Antibody Fv design against the ribonuclease P protein component from Pseudomonadota

Target (residues written without a prefix): MNGVPDTQPRSRFPRHKRLLTASDYQRVFQQPQKSGGRALTVLARPSGWELARLGLAIPRKQIRRAVERNRVKRLIRESFRRHQDLLRGLDVVVIGRSELAKKNTQGVFECLENHWRRVSDRCRGRGTC

Starting Fv (heavy chain H: and light chain L:, each numbered sequentially): VH: DVQLKQSGPGLVQPSQSLSITCTVSGFSLTSHNVHWVRQSPGKGLEWLGVINTLDRKEYNAAFISRLTISKDNSKSQVFFKMNSLQANDTGIYYCGRAKKLQRMDYWGQGTSVTVSS VL: DIQMTQTTSSLSASLGDRVTISCRASQDVDKYLNWYQQKPDGTVKLLIYYAKNLHSGVPSRFSGSGSGTDYSLTISNLEQEDIATYFCQQSLEFPYTFGGGTKLEIK

Predicted structure:
Amino acid sequence: MNGVPDTQPRSRFPRHKRLLTASDYQRVFQQPQKSGGRALTVLARPSGWELARLGLAIPRKQIRRAVERNRVKRLIRESFRRHQDLLRGLDVVVIGRSELAKKNTQGVFECLENHWRRVSDRCRGRGTC
Amino acid sequence: DVQLKQSGPGLVQPSQSLSITCTVSGFSLTSHNVHWVRQSPGKGLEWLGVINTLDRKEYNAAFISRLTISKDNSKSQVFFKMNSLQANDTGIYYCGRAKKLQRMDYWGQGTSVTVSS
Amino acid sequence: DIQMTQTTSSLSASLGDRVTISCRASQDVDKYLNWYQQKPDGTVKLLIYYAKNLHSGVPSRFSGSGSGTDYSLTISNLEQEDIATYFCQQSLEFPYTFGGGTKLEIK
């Protein structure tokens, strides 16, 4: 019994899990399901594809330090990676606000999990998604 | 019974267009994606493109300049059009349905296309 | 693009044999790997999806395994009806790509 090492790239943020173009982002912005709070806003829209994709909008005027932006981007990507089944079929954009940089790691993960669930439920609401 | 029935010409002159209609039954085009694949002696199986349940499309970059996929959900028809055929476009063209895990579980019978040089 | 390689293009085996067909991806495909059977008349059937799941109606003598870049299709107890060409296909990202096929013949 050799355990199969789980080095699967689905636990990373590869190109196929990303929104890559301005057009990708604009499709989500047009008619999204939203969930927002003080730290961030999550937008989601069904894509017709099976795999979830993530786009990040962490504006420099909200989080001015590059180190802080990179930290929150990494945490968002990690949480997204852990919630692939919940987010399946959705194009998702996370918009970061200044309060996001002030949260510790646990606070960021709890915040994201709540928003992931809310947008997913709204996309799967009656007669949608 | 799930079926994908293909129509279209078998012999095509160089530089002309190929049009194939894939008529589906036993499922809805709003519940399943339809993929197009061809098989040629020189290149084997090649994926050409897909139209999904929300009318979004993806094309193989090698064909995007001359390939159009469209559909009419109410008629259960998917349309494949490829322009500017050359001899190396000779092969068998298939449509197939897919939904979860991106697998083509039912294939059409194939349309044999010969482009004489 | 992700290249799919089936190094064995033709394979001869006897009825009752256990045969294994290999498929390698140029990069990790995260088990988004399907196997198809093409009969001599051109008919194509799905055998295995997501590396190891047997498609409905496919005999249990077919099985799939692998992860990462290396995948296999195994046919136990080979039967006459298994004469076909077998293709792997990655479905992780566009363009989807196929292996070159492995033609299975009975000795």

All structures and outcomes here were computed, and none has been tested experimentally.

Step 1. Against the target, the H:L54R + H:R56A variant was predicted to perform worse than the incumbent, the starting design. Both substitutions lay in CDR-H2. Neither design could be placed reliably on the target, so there were no contacts to explain the difference.

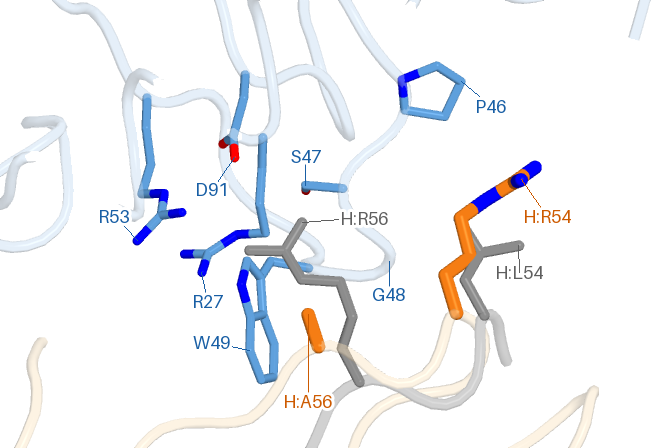
H:L54R + H:R56A near Arg27, Pro46 to Trp49 and Asp91, with old side chains gray, new ones orange and target residues blue. Here and below, any dashes link polar atoms that lie close in one sampled model; some don't hold up in repeat predictions, and the text doesn't count them.

Step 2. Predicted affinity following L:D30E increased relative to the incumbent, and the substitution was kept. The Fv now had a defined binding position, with L:Glu30 in CDR-L1 grazing Pro14, His16 and Lys17. The extra methylene may have brought the carboxylate closer to this basic patch, though such light contact hardly explained the gain.

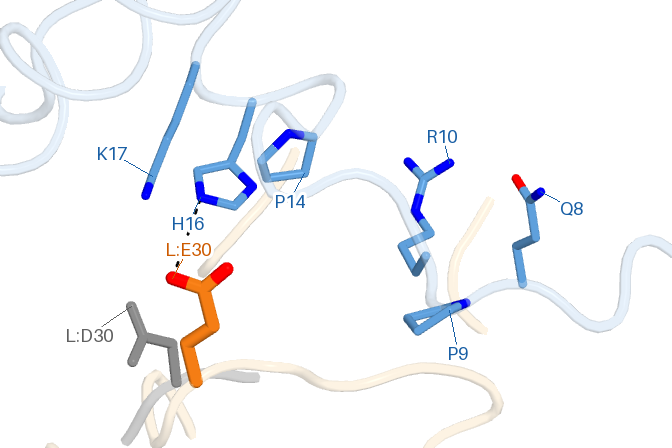
L:D30E near Pro14, His16 and Lys17.

Step 3. What H:R56K produced was weaker predicted binding. H:Arg56 had packed against Arg27, Ser47 and Trp49, hydrogen-bonded to the Ser47 backbone and formed a salt bridge with Asp91, despite the nearby positive charges of Arg27 and Arg45. Lysine kept only the packing and repulsion at Arg27, although H:Gln102 gained contact with Glu50. Positive charge alone apparently could not replace the broad guanidinium group and its multiple hydrogen-bond donors.

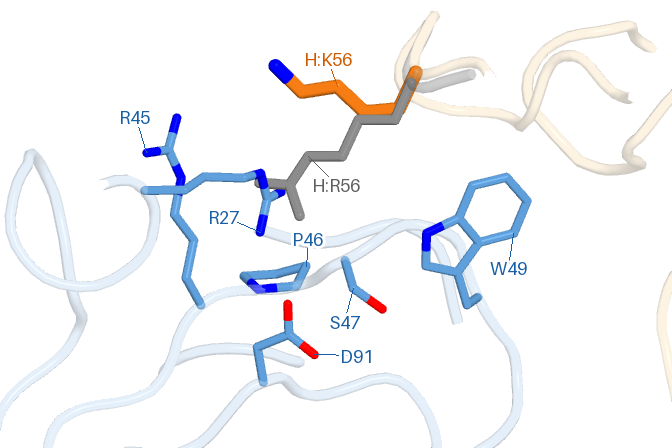
H:R56K with Arg27, Arg45, Ser47, Trp49 and Asp91.

Step 4. With H:T53V + L:L92A, the modelled Fv bound more loosely than the incumbent. Position H:53 in CDR-H2 only brushed Gly48 with either side chain. In CDR-L3, alanine traded the packing of L:Leu92 against His16 for a backbone hydrogen bond to that residue, and L:Glu30 gained a salt bridge with Lys17. The lost packing may have outweighed these gains, but the two substitutions could not be judged separately.

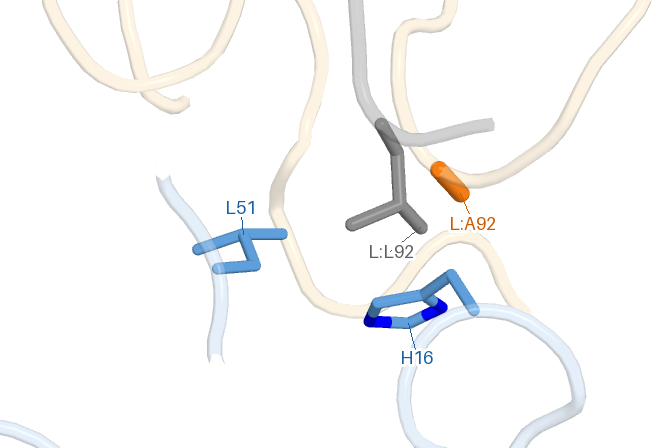
L:L92A with His16 and Leu51.

Step 5. Our calculations indicated that H:V50I + H:L54R strongly disfavored complex formation. In CDR-H2, H:Val50 had rested against Trp49, and H:Leu54 against Pro46, Ser47 and Gly48. The variant had no reliable placement. Crowding at the tryptophan or a charge on the loop-packing surface could each have been responsible.

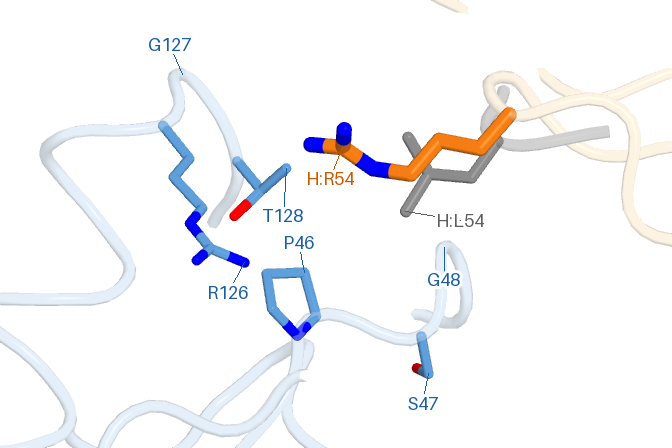
H:L54R laid onto the earlier design's pose, near Pro46, Ser47 and Gly48.

Step 6. The L:L92T variant was predicted to perform worse than the incumbent. Threonine still packed against His16, and H:Lys100 gained packing on Glu50, so the contacts offered no clear cause. A shorter, more polar side chain may have covered the histidine ring less well.

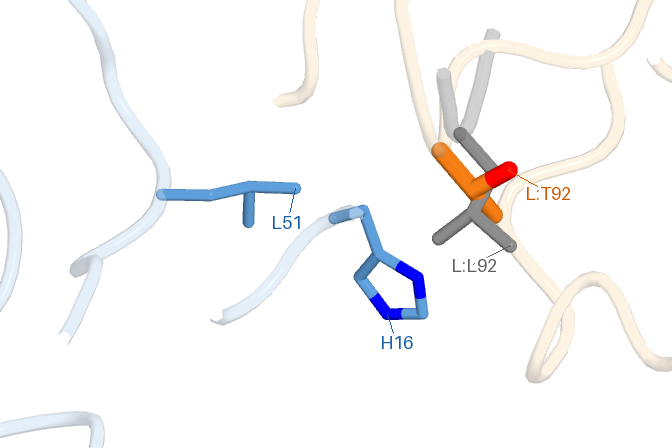
L:L92T with His16 and Leu51.

Step 7. Computed affinity following H:K100S was roughly maintained, and the incumbent stayed. Lysine and serine at this CDR-H3 position both made only glancing contact with Glu50. The lysine's charge appeared to contribute little, despite the acidic neighbor.

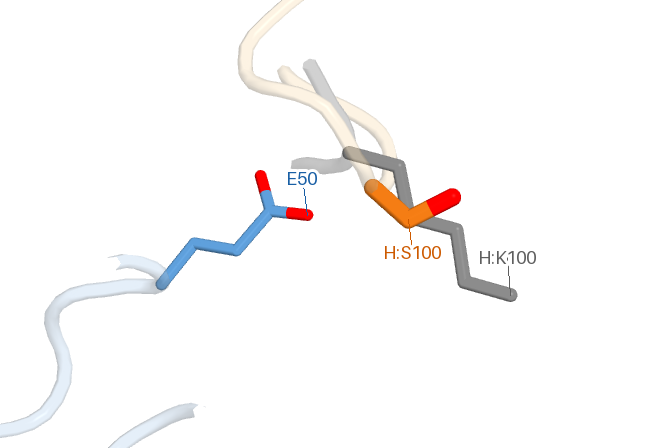
H:K100S beside Glu50.

Step 8. H:L101H produced tighter predicted binding and was carried forward. Both leucine and histidine at this CDR-H3 position hydrogen-bonded to Glu50 through their backbone, so the contacts did not account for the gain. A polar ring may have suited the surroundings of the glutamate better than an aliphatic chain.

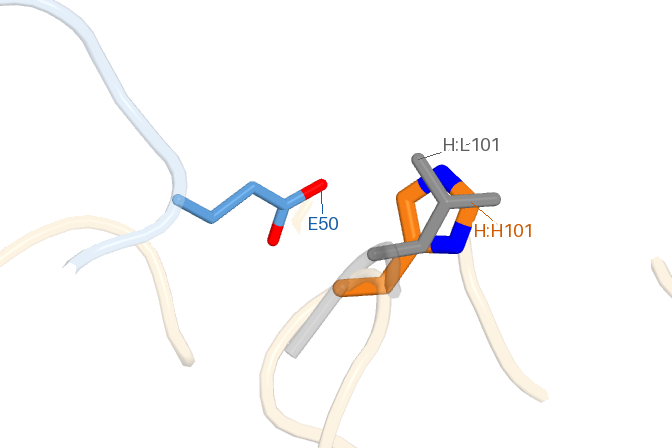
H:L101H beside Glu50.

Step 9. With L:Y32H + L:F94L, the Fv was expected to bind more loosely than the incumbent. L:Tyr32 in CDR-L1 had packed against Leu51, and L:Phe94 in CDR-L3 against Trp49. Neither replacement held a steady contact, suggesting that the smaller side chains covered these hydrophobic residues poorly.

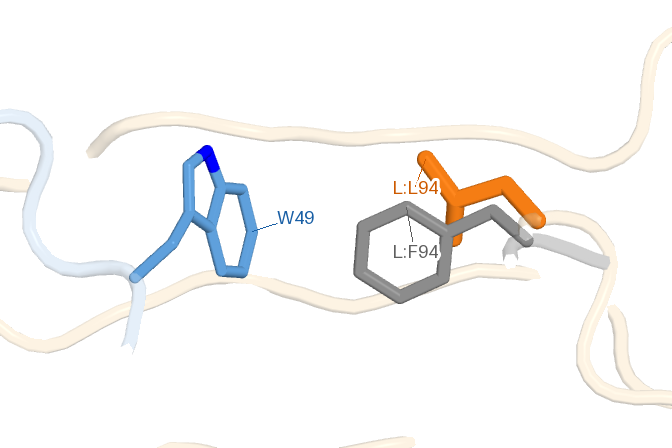
L:F94L beside Trp49.

Step 10. The calculations indicated that H:N52L + H:K57A strongly disfavored the complex. In CDR-H2, H:Asn52 had hydrogen-bonded to the backbone of Ser47 and Gly48 and packed against Gly48 and Trp49, whereas H:Lys57 had only skimmed Trp49. The variant could not be positioned with confidence. Leucine's side chain cannot make those hydrogen bonds, which made it the likelier cause, though it was not tested alone.

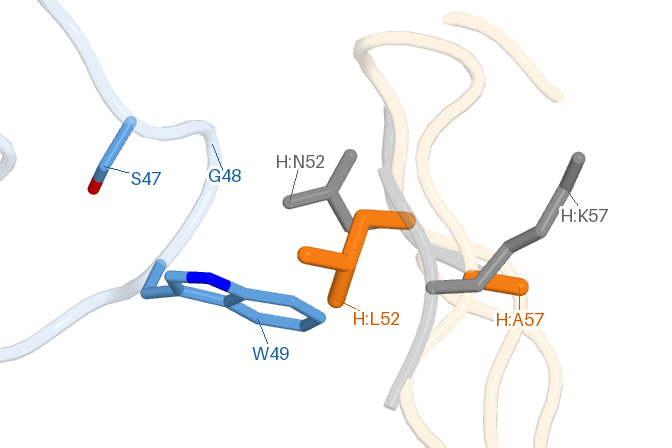
H:N52L + H:K57A laid onto the earlier design's pose, near Ser47, Gly48 and Trp49.

Step 11. The H:R56Q variant performed far worse than the incumbent in the predictions. Glutamine removed the like-charge encounter with Arg27 and Arg45, but replaced packing on Arg27 and Ser47 with faint contacts to those two, Gly48 and Trp49. H:Asn52 also lost its hydrogen bond to Ser47, and H:Leu54 its packing on Pro46. A salt bridge gained between L:Glu30 and Lys17 did not compensate. The arginine seemed to help seat the whole CDR-H2 loop.

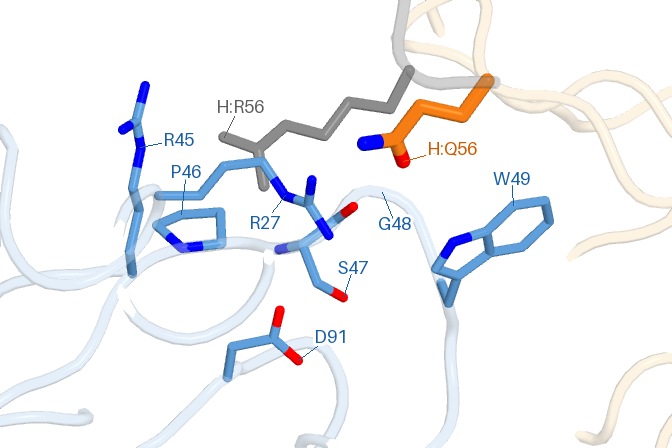
H:R56Q with Arg27, Arg45, Pro46 to Trp49 and Asp91.

Step 12. Predicted affinity following L:L92Q + L:F94E fell sharply from that of the incumbent. L:Leu92 had packed against His16 and L:Phe94 against Trp49, and the variant had no dependable binding position. Placing a polar and a charged group against these two rings probably removed too much of the nonpolar surface of CDR-L3.

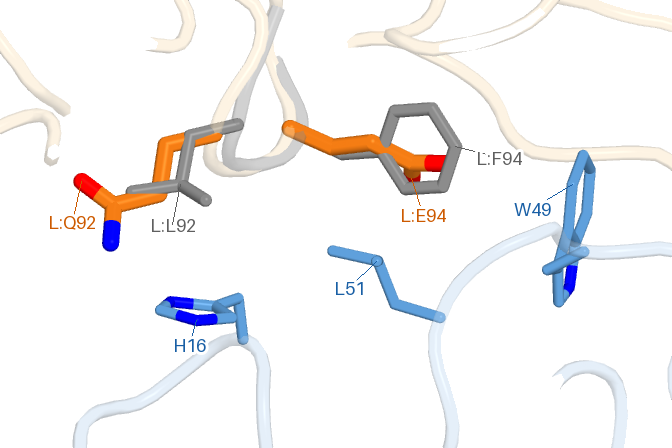
L:L92Q + L:F94E laid onto the earlier design's pose, near His16, Trp49 and Leu51.

Step 13. L:Y32F + L:F94L produced weaker modelled binding. L:Phe32 only grazed Leu51, where tyrosine had packed, and L:Leu94 again made no lasting contact with Trp49. Sharing L:F94L with step 9, this result pointed toward a need for an aromatic ring at L:94, although position L:32 changed both times.

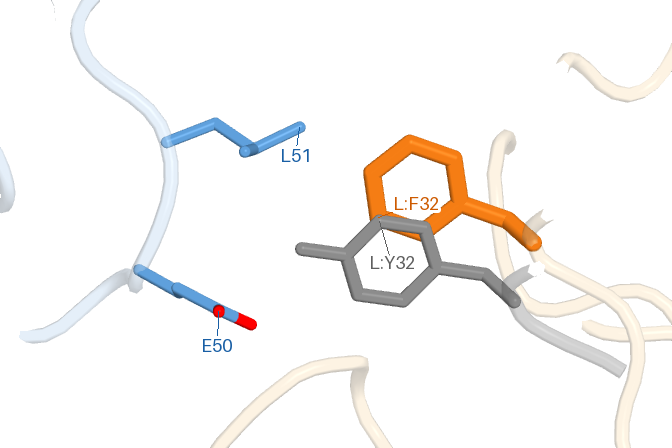
L:Y32F with Glu50 and Leu51.

Step 14. With H:L54R + H:E58R, the Fv was predicted to bind far more loosely than the incumbent. H:Leu54 had covered Pro46 to Gly48, and H:Glu58, also in CDR-H2, had lain against Trp49. No trustworthy placement emerged for the variant. The pair added considerable positive charge facing an arginine-rich target, a plausible source of repulsion. H:L54R had now appeared in three poorer variants, always with a second substitution.

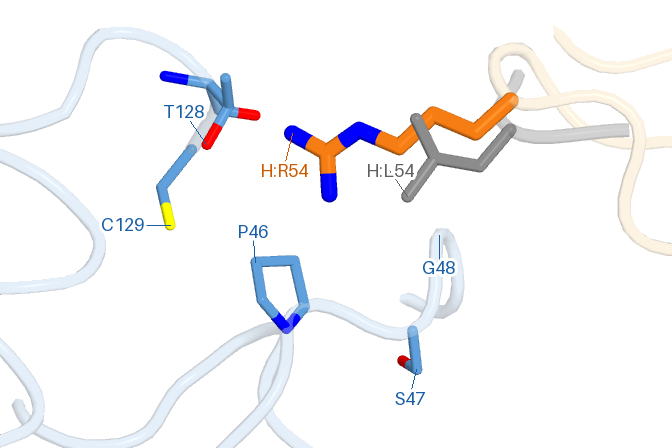
H:L54R laid onto the earlier design's pose, near Pro46, Ser47 and Gly48.

Step 15. Our calculations indicated that H:K100R + L:L92I favored complex formation, and both were kept. L:Ile92 preserved the packing on His16 and added Leu51. H:Arg100 gave up the lysine's slight contact with Glu50 and lay near the like charge of Arg88. The wider hydrophobic contact was the more obvious benefit, but neither substitution was isolated.

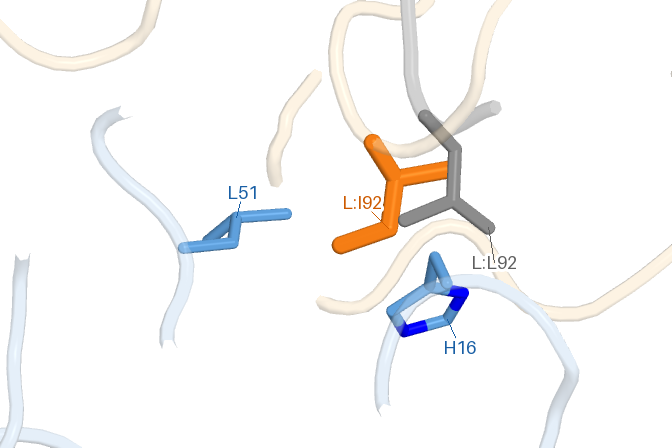
L:L92I with His16 and Leu51.

Step 16. The H:A98Q + L:E93D variant was predicted to outperform the incumbent and replaced it. In CDR-H3, H:Gln98 just reached Glu50, where alanine had made no steady contact. In CDR-L3, L:Asp93 exchanged the glutamate's hydrogen bond to His16 for a salt bridge with Arg15, while still packing on His16. Hydrogen bonds appeared between H:Asn33 and the Gly48 backbone, and between the L:Phe94 backbone and Arg15. H:Gln102 gained packing on Leu51 as L:Ile92 lost it. The shorter acid may have fitted Arg15 better, though the gain belonged to the pair.

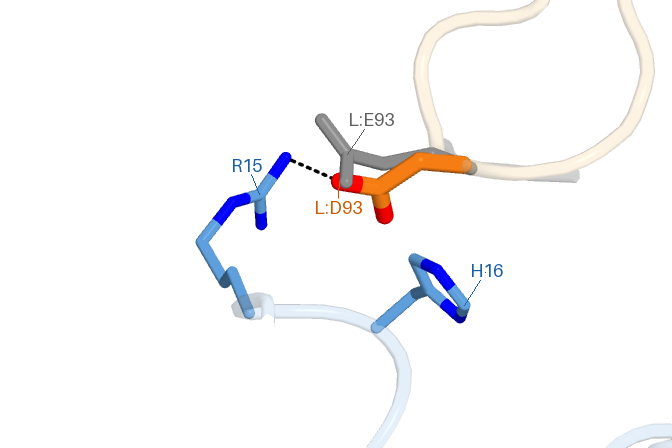
L:E93D with Arg15 and His16.

Step 17. Computed affinity following L:I92A decreased relative to the incumbent. Isoleucine had packed against His16, whereas alanine merely brushed His16 and Leu51. The hydrogen bonds from L:Glu30 to His16 and from the L:Phe94 backbone to Arg15 also disappeared. Bulk at L:92 therefore seemed to support the neighboring polar contacts.

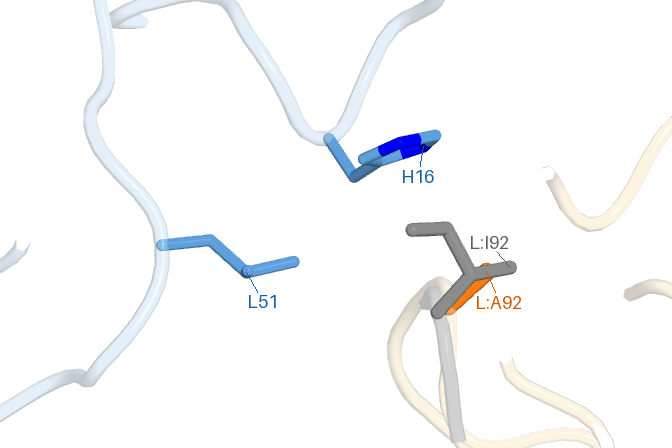
L:I92A with His16 and Leu51.

The best design was that of step 16, carrying H:A98Q + H:K100R + H:L101H + L:D30E + L:L92I + L:E93D. It had a confidently modelled interface and was predicted to bind far better than the starting Fv.

Final Fv: VH: DVQLKQSGPGLVQPSQSLSITCTVSGFSLTSHNVHWVRQSPGKGLEWLGVINTLDRKEYNAAFISRLTISKDNSKSQVFFKMNSLQANDTGIYYCGRQKRHQRMDYWGQGTSVTVSS VL: DIQMTQTTSSLSASLGDRVTISCRASQDVEKYLNWYQQKPDGTVKLLIYYAKNLHSGVPSRFSGSGSGTDYSLTISNLEQEDIATYFCQQSIDFPYTFGGGTKLEIK

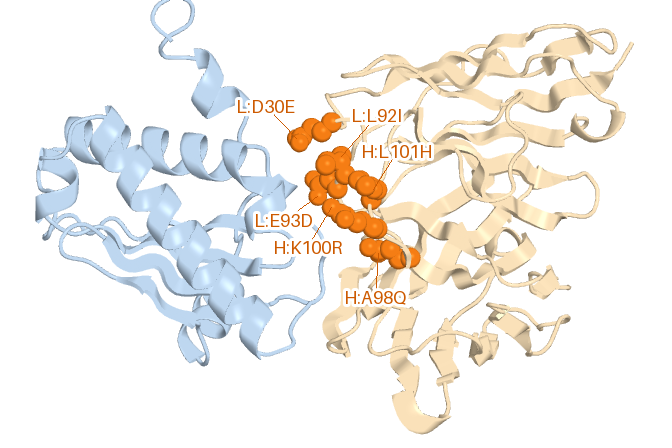
The final complex, with the target pale blue, the Fv pale orange and side chains differing from the start shown as orange spheres.

The predictions favored a binder that gripped two patches of the target. At the loop from Ser47 to Leu51 and the adjoining Pro46, they favored hydrogen bonds to the target backbone from H:Asn33 and H:Asn52, with nonpolar packing from H:Leu54. Trp49 was surrounded by H:Val50, H:Asn52, H:Glu58 and the aromatic L:Phe94, while L:Tyr32 and H:Gln102 covered Leu51. H:His101 and H:Gln102 held Glu50 through their backbones, with histidine preferred to leucine at H:101. Arginine was preferred at H:56, where it linked Arg27, Ser47 and Asp91.

At the basic patch from Arg15 to Lys17, the predictions favored acids at L:30 and L:93, with glutamate reaching Lys17 and aspartate pairing with Arg15. Position L:92 called for a bulky aliphatic side chain against His16.

They disfavored lysine or glutamine at H:56 and small or polar residues at L:92. On the weaker evidence of paired substitutions, they also argued against arginine at H:54 or H:58, removing the H:Asn52 amide, and replacing L:Tyr32 or L:Phe94.